# Fitting an antibody Fv to a bacterial acylphosphatase

The starting design is an antibody Fv modelled against a largely helical face of an acylphosphatase from Betaproteobacteria.

Starting design: VH: EVQLQQSGPELEKPGASVKISCKASGYTFTKFAINWVKQSNGKSLEWIGNIYAGNGSASYNQKFKGRATLTVDKSSSTAYMQLKSLTSEDSAVYYCARFSDDTFGMAYWGQGTTLTVSS VL: DIQMTQSPASLSASVGETVTITCRASKNVGDFLAWYQQKQGKSPQLLVYNADKLAEGVPSRFSGSGSGTQFSLKINSLQPEDFGSYYCQHDFILPFTFGGGTKLEIK

Target: MATSERVCRHLSIHGRVQGVWYRESMRQFAESRAITGWVRNRMDGSVEAMVQGAPEAVEAIIRWAHRGPEAAQVDRVDVSAGDGDFPTFEKRTTG

Predicted starting complex, target first:
């Protein structure tokens, strides 16, 4: 295998996770580590993300997501297979 | 091979501005952030900020916000740090640095740029 | 901001000795902690990432440990090339912050 594997995961993040700088903190973490994808607030109060990159980097942002920024209280992170090809990491509008 | 090559030493007077460059090679510049770190008195390390080369998004340590400006030039694969309103407290060595592909931490460092601010 | 308190500030040791440097975070940083070595006049070099993982090319006499708020760097059987300064740094949230450094000198 001549090339590094890239993986993609979908995250559904539950708890007190909106209004606590969660999306911006995740973008900062991702951009520091060459992770691409997106993050958005959901109407039900959760945060949703798609994270793509090297396996170890994706594993790290998932670990980070369980903690989040200081003001967050993360109760659960649901991780599933993701898809897509993302050139950057972006914050998306609420949906 | 990943390399970060910084511009040469700077000598400035208080109140002036300086712009330090960091030319990247050996990787896809737009995929990574460039971090800037100040080292005072050959000892204390402070993170100034970083800039994601893909979209130019910069984040700053509050201590430097308003005085430091981070930019990138994608066509030359070069990151810049401008520091204005210089004081003697800005005399330091300034580094650019990048995280590794598969690991964390700043795995690649420029050689450093010495800034001397004196009257 | 998360403060990193590193101790000792300086340490004298002989070749062949084992030393331990500690780092305390003011807030929980998980395992998002790195250790750097800096030799006089040179740029820092990454030694340890994620608290206990050795960077590529780093000799196995170096080891990192800890999580949360307390971390250690241990250097077994010191070699002449190990003398210099050592820094911890968290990369959990911005701003990233460094410990004050430990200068390891030859006794």
């Amino acid at each position: 295998m001549a090339t590094s594997e890239r993986v993609c995961r979908h995250l559904s993040i539950h708890g007190r996770v909106q209004g606590v700088w969660y999306r911006e903190s995740m973008r900062q973490f991702a951009e520091s580590r060459a992770i691409t994808g997106w993050v958005r607030n959901r109407m039900d109060g959760s945060v949703e993300a798609m994270v793509q990159g090297a396996p170890e980097a994706v594993e790290a942002i998932i670990r980070w997501a369980h903690r989040g920024p200081e003001a967050a209280q993360v109760d659960r992170v649901d991780v599933s297979a993701g898809d897509g090809d993302f050139p950057t990491f972006e914050k998306r509008t609420t949906g | 091979e990943v390399q970060l090559q910084q511009s040469g030493p700077e000598l400035e007077k208080p109140g002036a501005s300086v712009k330090i460059s960091c030319k990247a090679s050996g990787y896809t510049f737009t995929k990574f952030a460039i971090n800037w770190v100040k080292q005072s008195n050959g000892k204390s390390l402070e993170w100034i900020g970083n800039i994601y080369a893909g979209n130019g998004s910069a984040s700053y340590n509050q201590k430097f916000k308003g005085r430091a400006t981070l930019t990138v030039d994608k066509s030359s694969s070069t990151a810049y740090m401008q520091l204005k309103s210089l004081t003697s407290e800005d005399s330091a060595v300034y580094y650019c640095a990048r995280f590794s592909d598969d690991t964390f931490g700043m795995a690649y460092w420029g050689q450093g740029t010495t800034l001397t601010v004196s009257s | 901001d998360i403060q990193m308190t590193q101790s000792p500030a300086s340490l004298s040791a002989s070749v062949g000795e084992t030393v331990t440097i500690t780092c305390r975070a003011s807030k929980n940083v998980g395992d998002f902690l790195a250790w750097y070595q800096q030799k006089q006049g040179k740029s820092p070099q990454l030694l340890v990432y994620n608290a206990d993982k050795l960077a590529e090319g780093v000799p196995s006499r170096f080891s990192g440990s800890g999580s949360g708020t307390q971390f250690s760097l241990k250097i077994n059987s010191l070699q002449p090339e190990d003398f210099g300064s050592y820094y911890c740094q968290h990369d959990f949230i911005l701003p990233f912050t460094f410990g004050g450094g430990t200068k390891l000198e030859i006794k």

Every structure and binding effect described here is a prediction, and nothing has been measured. Numbering is sequential along each chain. Binder residues carry a VH or VL label, and unlabelled residues belong to the target.

Target R33 lies among VH F99, VH F104 and VL D91, forming a salt bridge with the last. VL F32 rests on target F29, A60 and W64, while VL F92 meets W64 and R67. VL D31 pairs with target R63 and VL K27 with E70. From CDR-H2, VH N50, VH N55 and VH S57 hydrogen-bond to target S32, E31 and R27, respectively.

## 1. VH F104E/VL F92L

VH F104, in CDR-H3, lies against target R33, A57 and A60. VL F92, in CDR-L3, contacts W64 and R67 and makes a backbone hydrogen bond to W64. With glutamate and leucine in their places, the variant scores far below the start.

No reliable binding arrangement emerges. Losing two rings may remove too much packing, but the mutations' effects cannot be separated.

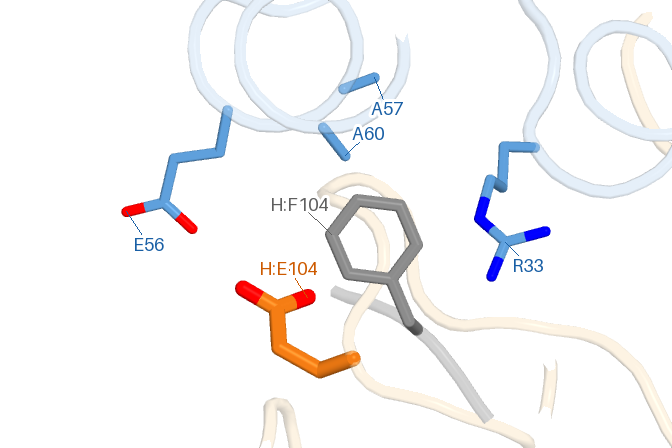
VH F104E, with the old side chain in gray, the new one in orange and target R33, E56, A57 and A60 in blue. Only one of the repeated predictions is pictured each time, with dashes for its possible hydrogen bonds; the text goes by what most predictions agree on, which may be fewer bonds.

## 2. VH D101E/VL F32Y

This variant lengthens VH D101, a CDR-H3 residue that grazes target A54, and adds a hydroxyl to VL F32, the CDR-L1 ring on F29, A60 and W64. It is expected to reduce affinity sharply relative to the start.

The complex is too uncertain for its contacts to be read. Burying a hydroxyl among nonpolar residues could be costly, though the longer acid may also contribute.

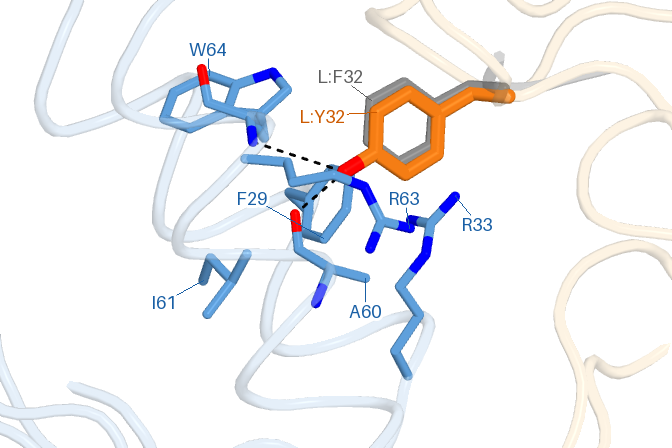
VL F32Y among target F29, A60 and W64.

## 3. VH F99I/VL F92L

Isoleucine replaces VH F99, which leans on target R33 from CDR-H3, and leucine again replaces VL F92 beside W64 and R67. The pair scores far below the starting design.

VH I99 still meets R33, and VL L92 keeps both packing and the backbone bond with W64, but its R67 contact disappears. Aromatic rings can stack against arginine's flat, charged end, so losing either ring might account for the drop.

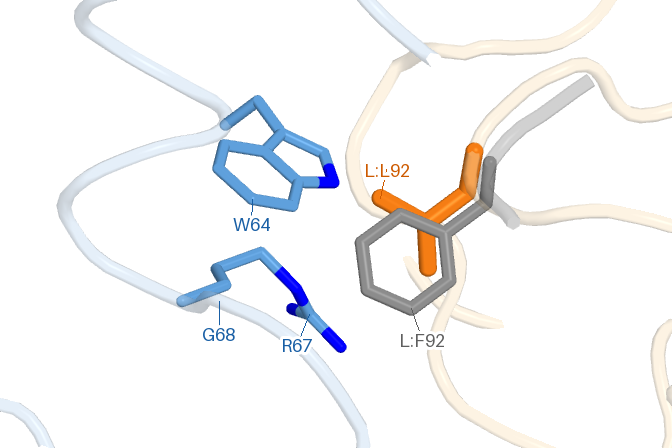
VL F92L beside target W64, R67 and G68.

## 4. VL F32M

Here the only mutation turns the ring on target F29, A60 and W64 into a flexible methionine. Compared with the start, it is expected to reduce affinity greatly.

The Fv no longer has a well-defined placement. Since methionine is also nonpolar, hydrophobicity alone seems insufficient here.

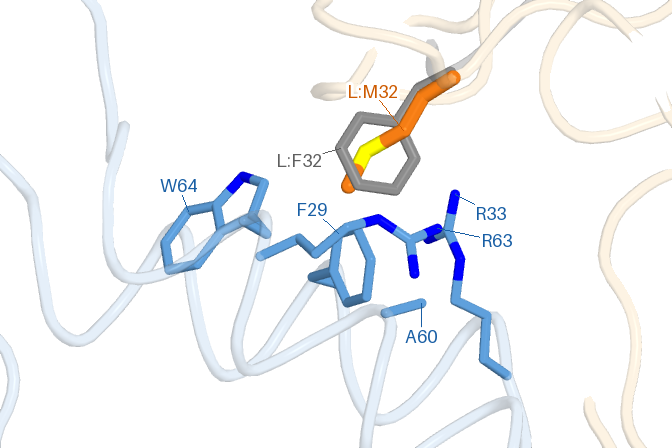
VL F32M with target F29, A60 and W64.

## 5. VL F32I

The same ring on target F29, A60 and W64 now gives way to isoleucine, which branches near the backbone. This variant scores far below the start.

Again, no dependable complex results. The two single mutations suggest that this patch needs the broad, flat shape of phenylalanine.

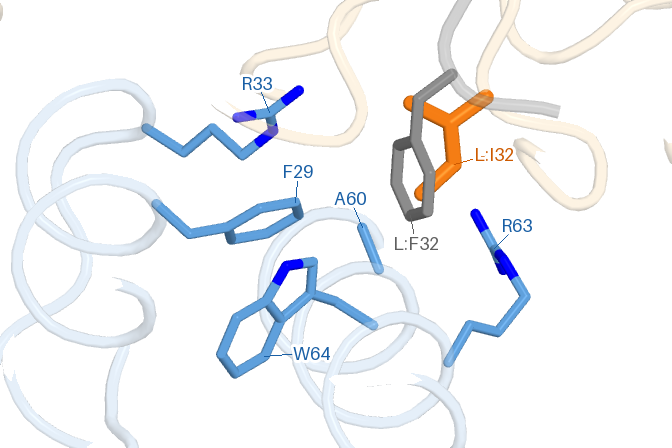
VL F32I facing target F29, A60 and W64.

## 6. VL L94M

VL L94, in CDR-L3, sits against target Q28 and becomes a longer, unbranched methionine. The mutation is expected to enhance affinity over the start, and this becomes the best design so far.

VL M94 keeps the Q28 contact, while neighbouring VL I93 gains packing against W64 and P69. Methionine's flexibility may let the loop settle more closely. The gain comes despite VH K31 approaching the similarly charged target R6.

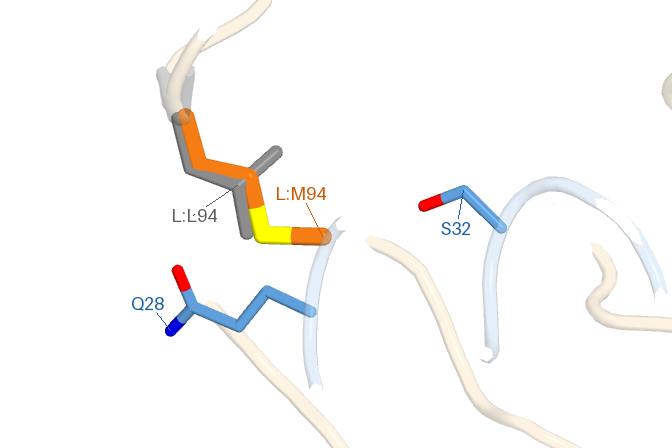
VL L94M next to target Q28 and S32.

## 7. VH F99L/VL I93D

With VL M94 carried forward, VH F99 on target R33 becomes leucine, and VL I93 on W64 and P69 becomes aspartate. The result scores far below the best design so far.

The prediction offers no trustworthy contacts. A carboxylate would probably pay to shed water against tryptophan and proline, and R33 also loses an aromatic neighbour. Either could matter.

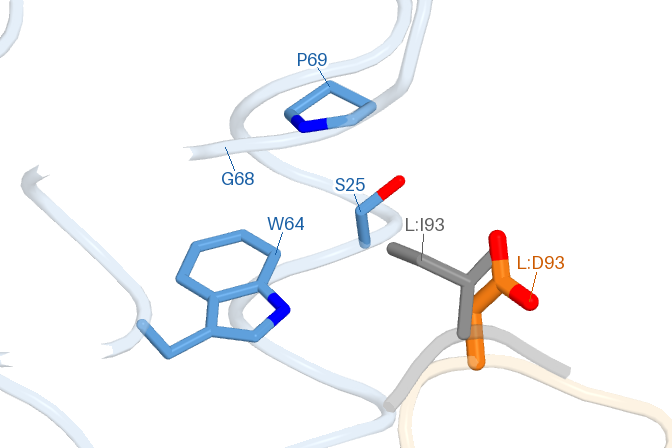
VL I93D near target S25, W64, G68 and P69.

## 8. VL F32L/VL Y49L

Leucines replace VL F32, on target F29, A60 and W64, and VL Y49, a framework residue that brushes E56. Against variant 6, the pair is expected to reduce affinity severely.

How the Fv would sit is unresolved. Variants 4 and 5 make loss of the VL F32 ring a plausible cause, although the framework mutation's share is unknown.

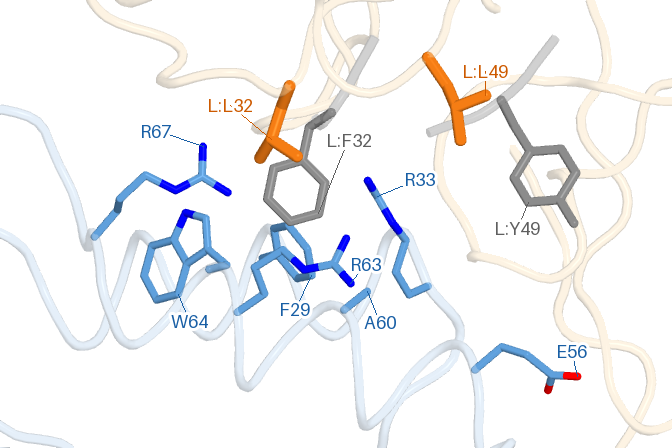
VL F32L/VL Y49L with target F29, E56, A60 and W64.

## 9. VH N55L/VH T103P

VH N55 hydrogen-bonds to target E31, whereas VH T103, in CDR-H3, has no consistent target partner. Changed to leucine and proline, they give a design that scores above variant 6, and both mutations are kept.

VH L55 now rests on T88, and VH P103 lightly touches E56. VH K31 is no longer close to R6, but VH S57 loses its bond to R27, and VH D102 approaches the like charge of E56. New nonpolar packing, a loop stiffened by proline, or both may outweigh those costs.

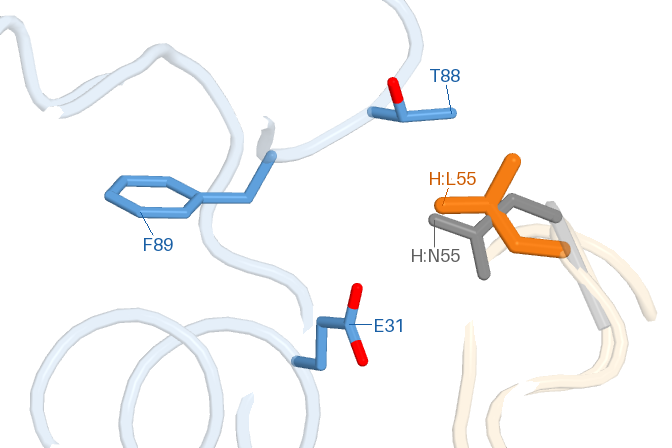
VH N55L alongside target E31, T88 and F89.

## 10. VH D102S/VH F104Q

In CDR-H3, serine replaces VH D102, which lies against target A54 and the acidic E56. Glutamine replaces VH F104 on R33, A57 and A60. Together they are expected to enhance affinity over variant 9, making a new best design so far.

VH S102 hydrogen-bonds to E56, while VH Q104 only skims R33, E56, A57 and A60. Exchanging charge repulsion for a hydrogen bond is a likely benefit, though neither mutation is tested alone. In this setting, the VH F104 ring appears dispensable.

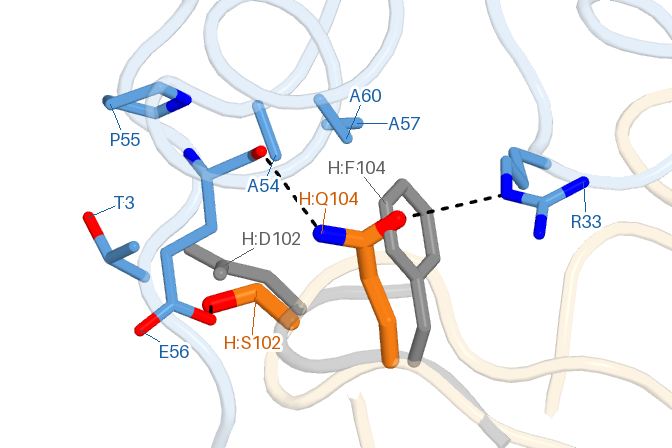
VH D102S/VH F104Q with target R33, A54, E56, A57 and A60.

## 11. VH F99S/VL Y49G

VH F99, now against target S32 and R33, shrinks to serine, and VL Y49, at the edge of E56, becomes glycine. This variant scores below the best design so far.

The Fv sits differently, with VH S99 hydrogen-bonding to E56 and VL G49 making no lasting contact. The new bond apparently cannot make up for the removal of two large side chains.

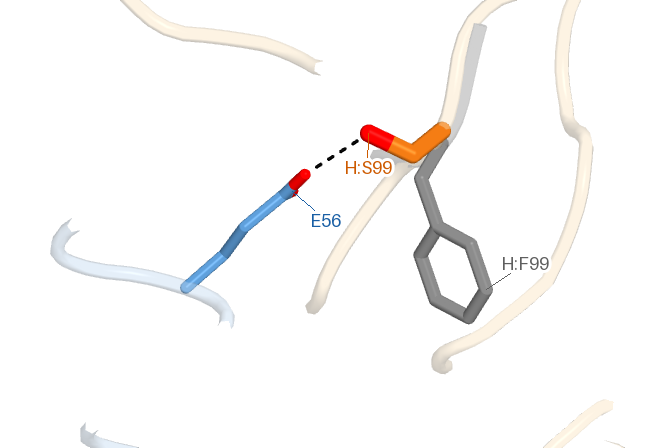
VH F99S and target E56, with the previous binder superimposed on the new pose.

## 12. VL D91N

VL D91, in CDR-L3, holds target R33 through packing, a backbone hydrogen bond and a salt bridge. Asparagine keeps its shape without the charge. Predicted affinity is essentially unchanged, and the mutation is not carried forward.

VL N91 retains the backbone bond and forms another hydrogen bond to R33. A neutral polar partner may therefore serve about as well as a charged one.

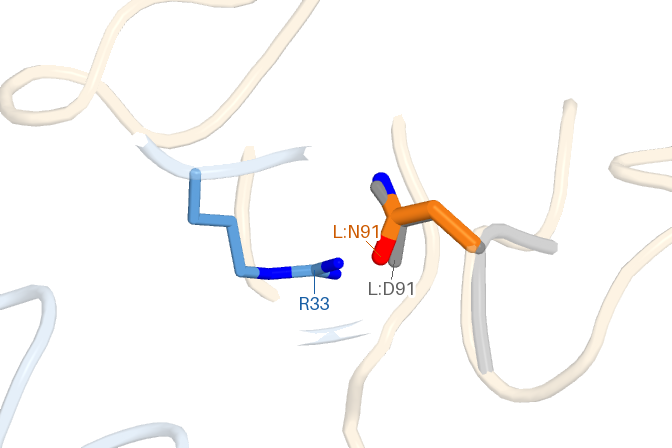
VL D91N beside target R33.

## 13. VH Q104D/VL D31E

VH Q104, loosely touching target R33, E56, A57 and A60, becomes aspartate. VL D31, the CDR-L1 salt-bridge partner of R63, lengthens to glutamate. Relative to variant 10, this is expected to reduce affinity by a wide margin.

VH D104 gains a salt bridge to R33, and VL E31 keeps the R63 bridge while adding packing, so the contacts do not explain the loss. An acid near E56 may be unfavorable, as variant 1 also hints, but neither variant isolates that effect.

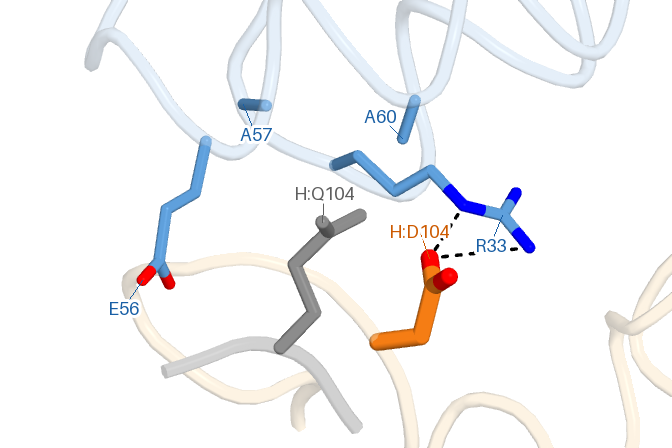
VH Q104D amid target R33, E56, A57 and A60.

## 14. VH Y52F/VH D101I

VH Y52, against target E31 in CDR-H2, loses its hydroxyl, and VH D101, against A54, becomes isoleucine. The variant scores about level with the best design so far, which stays in place.

VH F52 contacts both E31 and T88, VH I101 only grazes A54 and E56, and VH N50 loses its bond to S32. Gains and losses may cancel.

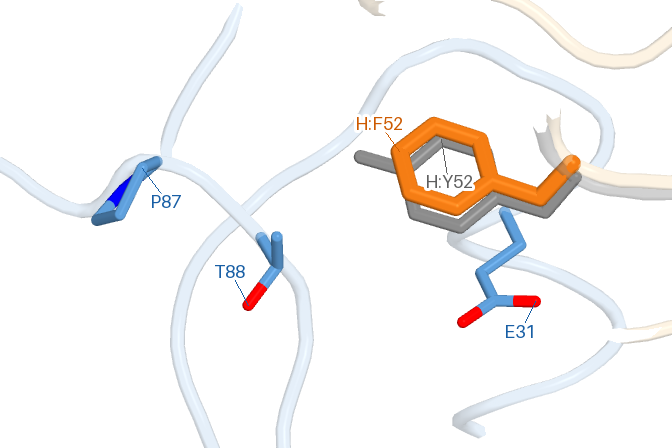
VH Y52F near target E31, P87 and T88.

## 15. VH P103I/VL F32L

Isoleucine replaces VH P103, which just reaches target E56, and leucine replaces VL F32 on F29, A60 and W64. The combination scores far below variant 10.

No convincing bound arrangement is found. This fits the other VL F32 replacements, although removing proline might also loosen CDR-H3.

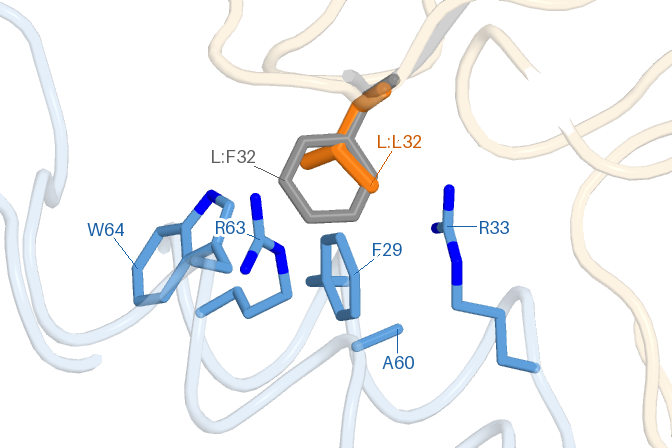
VL F32L against target F29, A60 and W64.

## The resulting design

The best design overall is variant 10, carrying VH N55L/D102S/T103P/F104Q and VL L94M. It scores far above the start, and its interface is predicted with confidence.

Final design: VH: EVQLQQSGPELEKPGASVKISCKASGYTFTKFAINWVKQSNGKSLEWIGNIYAGLGSASYNQKFKGRATLTVDKSSSTAYMQLKSLTSEDSAVYYCARFSDSPQGMAYWGQGTTLTVSS VL: DIQMTQSPASLSASVGETVTITCRASKNVGDFLAWYQQKQGKSPQLLVYNADKLAEGVPSRFSGSGSGTQFSLKINSLQPEDFGSYYCQHDFIMPFTFGGGTKLEIK

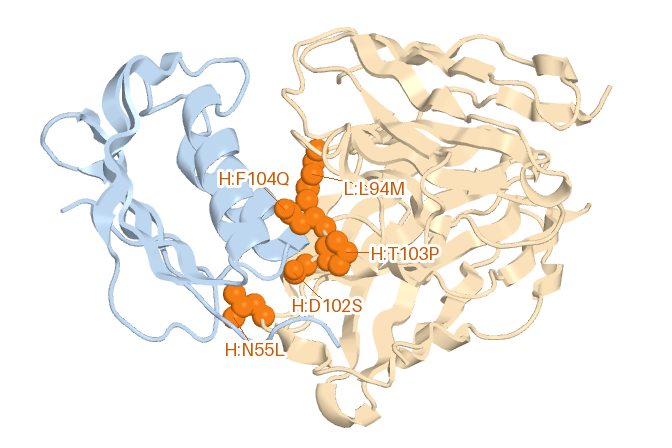
The whole final complex, with the target pale blue, the binder pale orange and side chains that differ from the start shown as orange spheres.

## What this target wants from a binder

The predictions most clearly favor phenylalanine at VL 32, against target F29, A60 and W64. They also support keeping aromatic VL F92 by W64 and R67, nonpolar VL I93 on W64 and P69, and aromatic VH F99 on R33, though that evidence comes from paired mutations. Methionine is preferred to leucine at VL 94, beside Q28, while either aspartate or asparagine at VL 91 can partner R33.

In VH, the favored changes come in pairs: leucine at 55, against target T88, with proline at 103, and serine at 102, bonded to E56, with glutamine at 104. The predictions argue against aliphatic substitutes for VL F32 and, more tentatively, against acids at VL 93, VH 102 or VH 104. An extra salt bridge does not by itself guarantee higher predicted affinity.